Scientist: The target is a PadR-like family transcriptional regulator from Actinomycetes: MTTPPRLTKATLAVIDVLTAANEADPMWGLRICEEADLGPGTVYPILERLAEIGWLTSYWEAEQPSGRPRRRYYQLTGAGRMEAAAAKAARESRRRRWRPRGTAAPGFEAP

The starting binder is a nanobody: QVQLVESGGGLVQPGGSLRLSCAASGSTGDYIIHGWYRQAPGKQRELVAHIGGYGGTDYADSVKGRFTISRDNAKNTVYLQMNSLKPEDTAVYYCNEKSFRFVDGDGLGFTKYDSWGQGTQVTVSS

The two are predicted to dock like this:
Amino acid sequence: MTTPPRLTKATLAVIDVLTAANEADPMWGLRICEEADLGPGTVYPILERLAEIGWLTSYWEAEQPSGRPRRRYYQLTGAGRMEAAAAKAARESRRRRWRPRGTAAPGFEAP
Amino acid sequence: QVQLVESGGGLVQPGGSLRLSCAASGSTGDYIIHGWYRQAPGKQRELVAHIGGYGGTDYADSVKGRFTISRDNAKNTVYLQMNSLKPEDTAVYYCNEKSFRFVDGDGLGFTKYDSWGQGTQVTVSS
């Protein structure tokens, strides 16, 4: 019934960064860019999309005594962790079923 | 058009259980999320639970461990099993569907439709 959203390489990279994060070492926009090796013009639209489909949420850092601007932290929701893992697995499973003989077919090409 | 019809609400004593159902029809889209929200008198509507297209779930902290969202895709029906009910759970419960249609191949462009049921009253009172 439901088809997965397409997981581009850039989207997968952002998801992987967020999946590896933990609450003690949260992620913010520029750090995600650095760890995913992607520019802000790519990362921020991805973050917006993932938030719209409920896979991630964001919150502001507590006010800092240093006076530096507050960071906006991003994290996968509980549903988002499960949804992202399932989407990756479904994508991988479709590739295997689509090409059971191991030949290159149009549905297998994931450049 | 999407139609969402809730049922299963009612009056129950503290510690009791209820199962809400939401029959969905006319659902379309590439990715569909269902959720249950609630609104107590004088309060803003709040998320209770949602279930993503692949079955991933998330819950409000106030209901974790007591409520379970599930979906039967064959029946196009979403459920909320509510156990260990408390007076604080008294509210009108609304079924929600968020459907996304992706307008390009990378999943960055989409149109979104947000649909709501009429609500079903849950009252937890001794």

Where do they meet, numbering each chain sequentially rather than by an antibody scheme?

Colleague: The binder's CDR1 loop lies against the target's N-terminal segment and W55, CDR2 against the helix bearing A79 and E83, and CDR3 against the helix bearing R49, E52 and I53. Structures and outcomes here are computed, with a predicted interface score standing in for any experiment.

Scientist: Each step edits the parent sequence, the best binder so far. What about Y to R at position 31 and G to K at 52?

Colleague: That ranks far lower, with no reliable pose. In the parent, Y31 packs against target T2, P5, I53 and W55 and hydrogen-bonds to W55 and E83, while G52 grazes E83. Positive charges near that glutamate apparently cannot compensate.

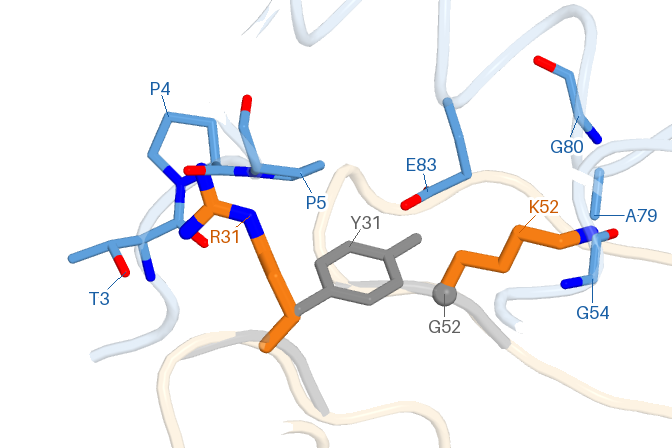
Y to R at 31 and G to K at 52, overlaid on the parent pose near target P5 and E83, with old side chains gray, new ones orange and the target blue. These views use one predicted model apiece and draw its polar contacts as dashes; some don't hold up in repeat predictions, and the text doesn't count them.

Scientist: And Y to S at 31 with G to Y at 52?

Colleague: It is far inferior by the score, and the placement is uncertain. Serine probably cannot span Y31's contacts, and a ring at 52 may crowd the target.

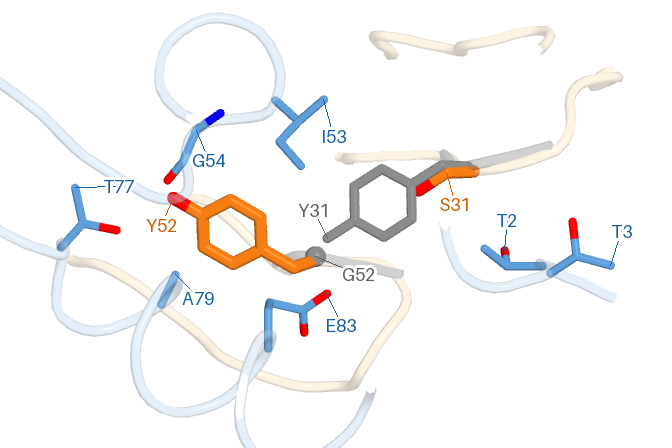
Y to S at 31 and G to Y at 52, overlaid on the parent pose near target I53 and E83.

Scientist: I to P at 32, I to T at 33 and Y to F at 54?

Colleague: These are predicted to be very harmful, leaving no dependable pose. The parent's I33 rests on target I53, and Y54 on target P4, E83, A86 and A87. I32 has no steady contact, though proline could distort CDR1.

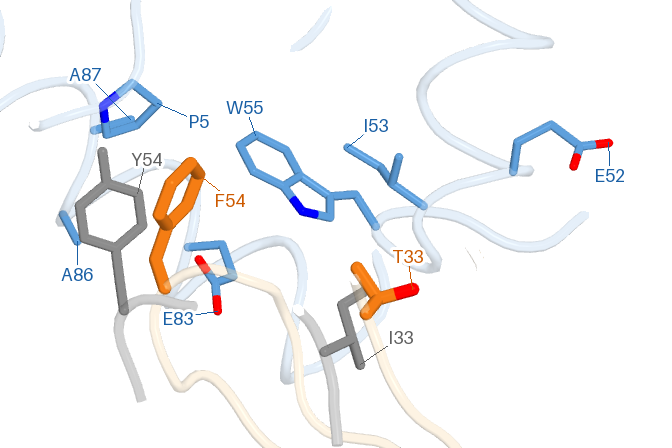
Y to F at 54 and I to T at 33, near target I53, E83 and A86.

Scientist: F to Q at 100 and G to D at 109?

Colleague: The pair ranks much lower and has no trustworthy placement. F100 covers target E52 and I53, which polar glutamine may do poorly. G109 only brushes target R49.

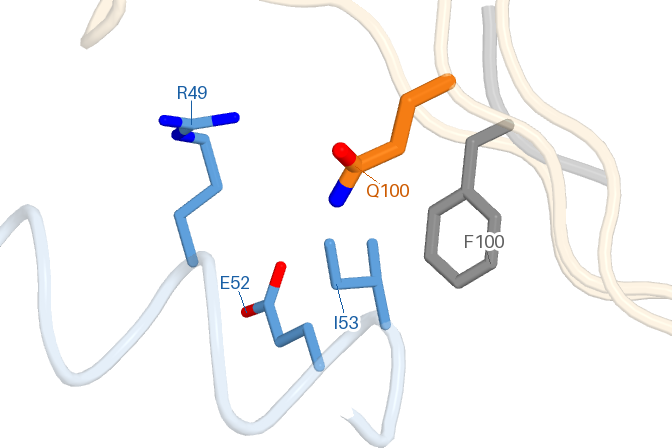
F to Q at 100, near target E52 and I53.

Scientist: G to R at 56 and G to S at 109?

Colleague: By the score this is far inferior, with the pose in doubt. G56 hydrogen-bonds to target E83 through its backbone, in a turn that may need glycine. The serine, replacing a marginal contact, could also contribute.

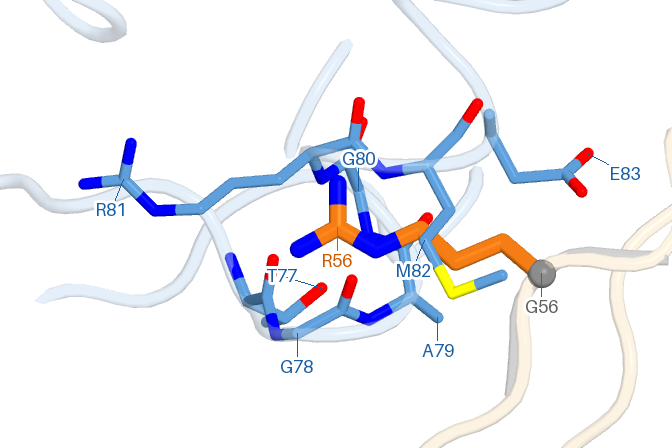
G to R at 56, overlaid on the parent pose near target A79 and E83.

Scientist: Y to D at 54 and L to T at 108?

Colleague: They are predicted to be very harmful, and no clear pose emerges. Aspartate would bring negative charge beside target E83, and threonine shortens a side chain that packs against target I46 and R49.

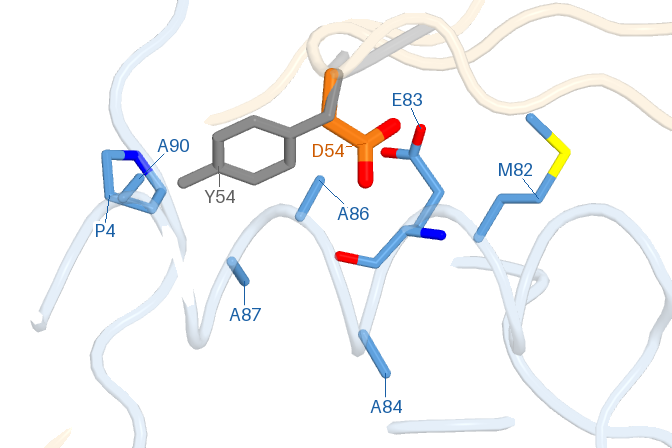
Y to D at 54, overlaid on the parent pose near target P4, E83 and A87.

Scientist: H to Y at 50 and G to S at 107?

Colleague: This ranks higher and becomes the parent sequence. H50 only skims target G54 and A79, whereas the longer tyrosine packs against A79, a plausible source of the gain. Position 107 loses its backbone bond to target R49, and binder I33 and L108 lose packing on target I53 and I46, respectively.

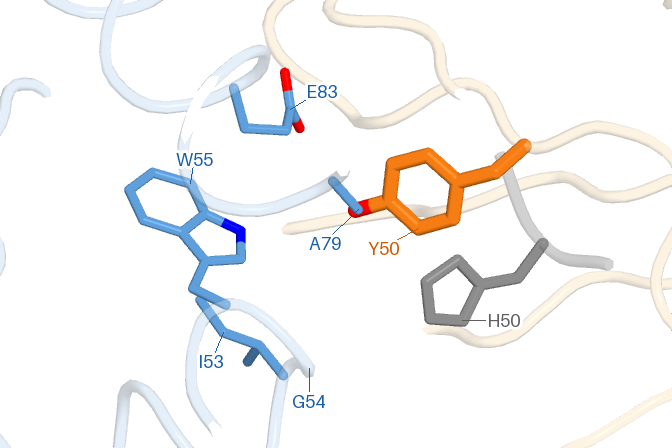
H to Y at 50, near target G54 and A79.

Scientist: G to Y at 29 and F to M at 100?

Colleague: That is inferior by the score. Y29 gains a backbone hydrogen bond to target T2, and binder L108 one to R49. But M100 keeps only target I53, losing E52, so the broad ring may matter more.

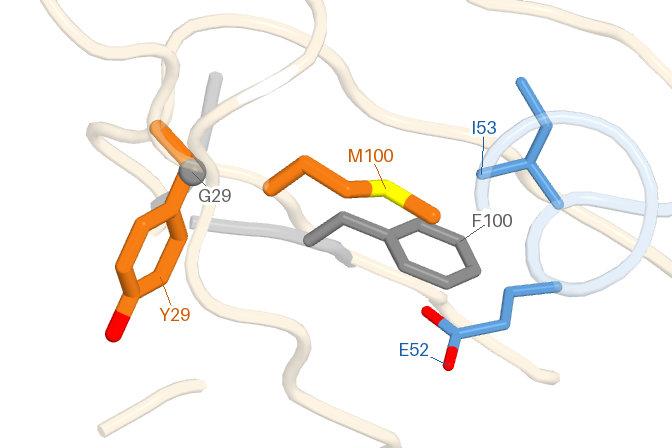
F to M at 100 and G to Y at 29, with target E52 and I53.

Scientist: D to S at 30 and Y to V at 54?

Colleague: These are predicted to be harmless, ranking about level, so the parent stays. Either residue at 30 just grazes the target's N-terminus. Valine loses target A87 but keeps the other packing and the backbone bond to E83, suggesting that 54 needs no ring.

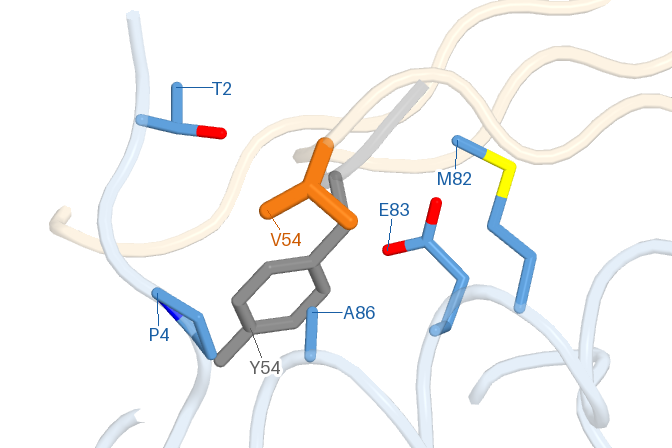
Y to V at 54, with the old binder overlaid on the new pose near target P4, E83 and A86.

Scientist: Y to F at both 31 and 54, with S to G at 107?

Colleague: The variant ranks far lower, without a credible pose. S107 has no steady contact here, and valine was tolerated at 54. I suspect position 31, since phenylalanine lacks the hydroxyl for hydrogen bonding to target W55 and E83.

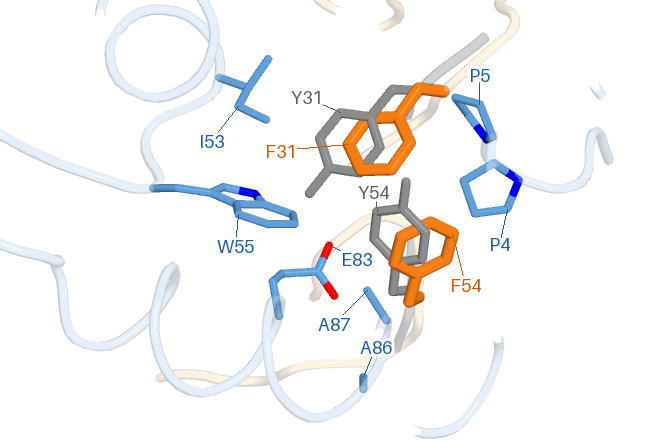
Y to F at 31 and 54, overlaid on the parent pose near target W55 and E83.

Scientist: Y to L at 54 and R to V at 101?

Colleague: The pair is predicted to be helpful and is carried forward. Leucine keeps tyrosine's contacts, suiting the nonpolar patch of target P4, A86 and A87, and binder L108 gains a backbone bond to target R49. Neither residue at 101 makes steady contact, so credit is unclear.

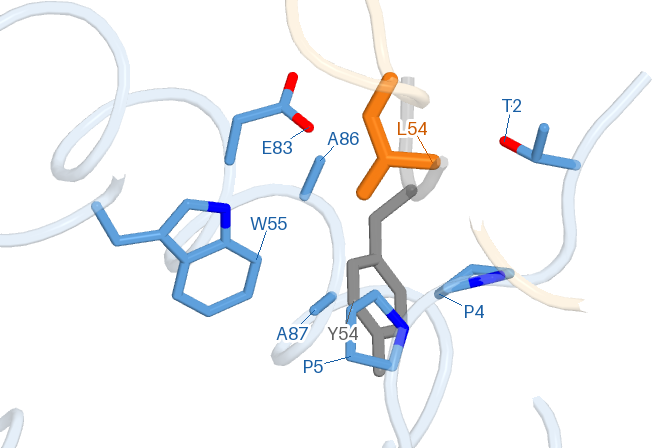
Y to L at 54, near target P4, E83, A86 and A87.

Scientist: I to V at 33, V to G at 103 and G to N at 109?

Colleague: This is superior by the score and is the new parent. V33 eases off target I53, N109 now brushes target R49, and 103 still lacks a steady partner. These contacts do not explain the gain.

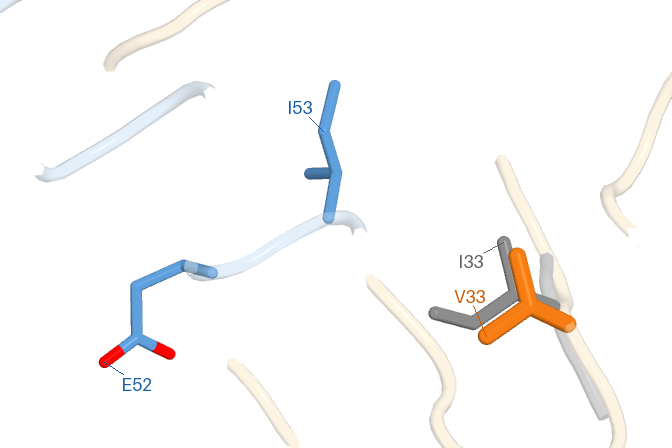
I to V at 33, near target E52 and I53.

Scientist: D to S at 30 and G to M at 56?

Colleague: That ranks much lower, with no reliable placement. The parent's D30 makes backbone bonds with target T2 and T3. Serine was tolerated there earlier, so methionine disturbing the turn at target E83 seems likelier.

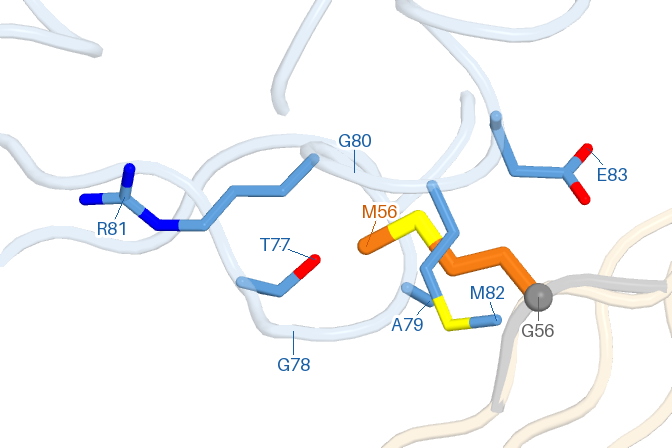
G to M at 56, overlaid on the parent pose near target A79 and E83.

Scientist: G to T at 53 and G to M at 56?

Colleague: These are predicted to be very harmful, and the pose is uncertain. Both glycines offer backbone hydrogen bonds to target E83, and side chains may block that close approach.

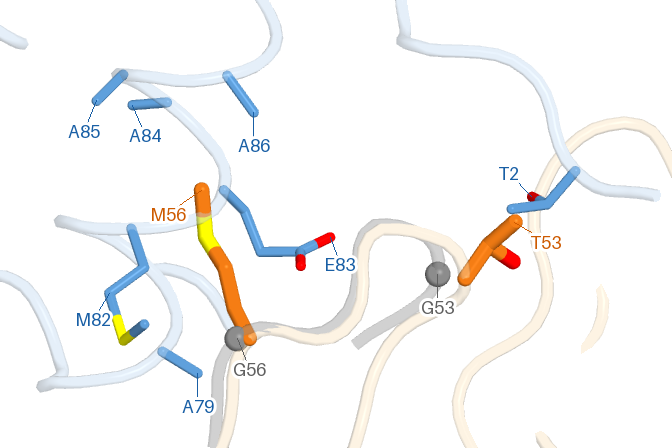
G to T at 53 and G to M at 56, overlaid on the parent pose near target M82 and E83.

Scientist: Y to F at 31, L to G at 54 and T to I at 57?

Colleague: The result is far inferior by the score, lacking a dependable pose. It removes Y31's hydroxyl and the side chain covering target P4, A86 and A87. It also alters T57, whose backbone pairs with target A79.

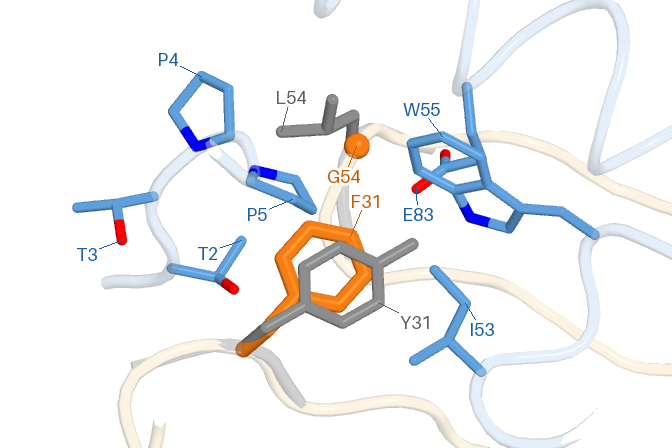
Y to F at 31 and L to G at 54, overlaid on the parent pose near target P4, W55 and E83.

Scientist: Y to Q at 31 and F to H at 100?

Colleague: This ranks far lower and cannot be placed with confidence. Glutamine can hydrogen-bond but has no ring to lay on target P5 and W55. Histidine is probably a poorer partner than phenylalanine for target I53.

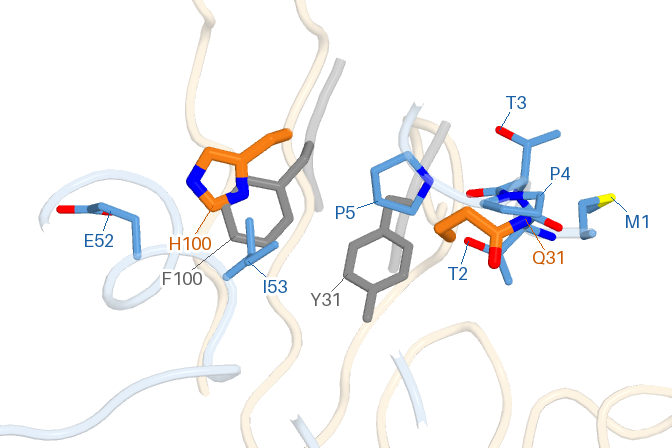
Y to Q at 31 and F to H at 100, overlaid on the parent pose near target P5, E52 and I53.

Scientist: L to Y at 54 and S to G at 107?

Colleague: The pair is predicted to be harmful. Tyrosine keeps leucine's contacts, but in this parent S107 packs against target P5 and R6 and hydrogen-bonds to R6's backbone, while glycine keeps only a backbone link. Binder D30 and I32 also lose bonds to target T2, though L108 gains packing on target L50. A looser hold on the N-terminal segment may be the cost.

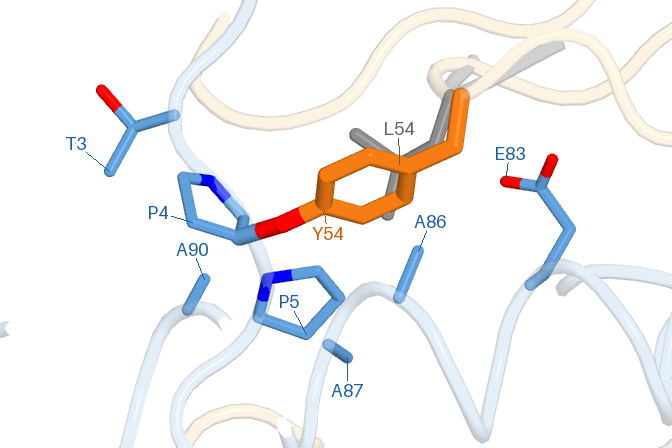
L to Y at 54, near target P4, E83 and A87.

Scientist: F to M at 100 and F to I at 110?

Colleague: That is far inferior by the score. M100 retains target E52 and I53, but I110 loses the ring's packing on target R49, E52 and I53. The pose shifts, and binder T57 and L108 lose contacts, suggesting that F110 anchors CDR3.

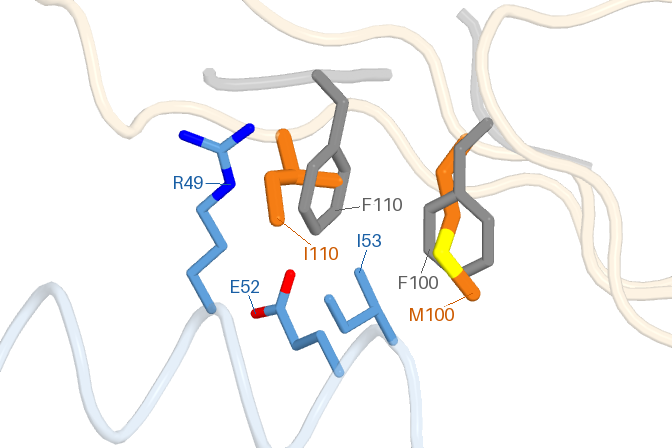
F to I at 110 and F to M at 100, near target R49, E52 and I53.

Scientist: Which design comes out best?

Colleague: The parent carrying V33, Y50, L54, V101, G103, S107 and N109 ranks far higher than the start, with a confidently predicted interface: QVQLVESGGGLVQPGGSLRLSCAASGSTGDYIVHGWYRQAPGKQRELVAYIGGLGGTDYADSVKGRFTISRDNAKNTVYLQMNSLKPEDTAVYYCNEKSFVFGDGDSLNFTKYDSWGQGTQVTVSS

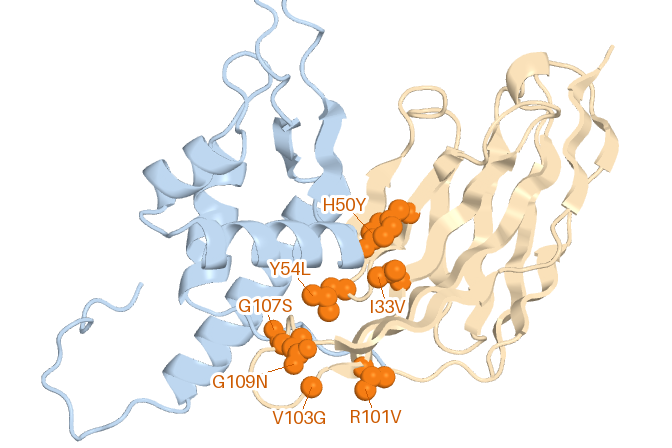
The final complex, with the target pale blue, the binder pale orange and changed side chains as orange spheres.

Scientist: So what does this target want?

Colleague: The predictions favor surrounding target E83 with hydrogen bonds from binder Y31 and the backbone of 53 to 56, with glycines at 53, 55 and 56. They favor a nonpolar side chain such as leucine at 54, tyrosine at 50 against target G54 and A79, and serine at 107 beside target P5 and R6. Along the target's R49 to I53 stretch, they favor leucine at 108 and phenylalanines at 100 and 110. They argue against replacing Y31, adding bulk to the CDR2 glycines, putting aspartate or glycine at 54, or giving up those CDR3 rings. Since the edits all come in groups, each preference remains an inference.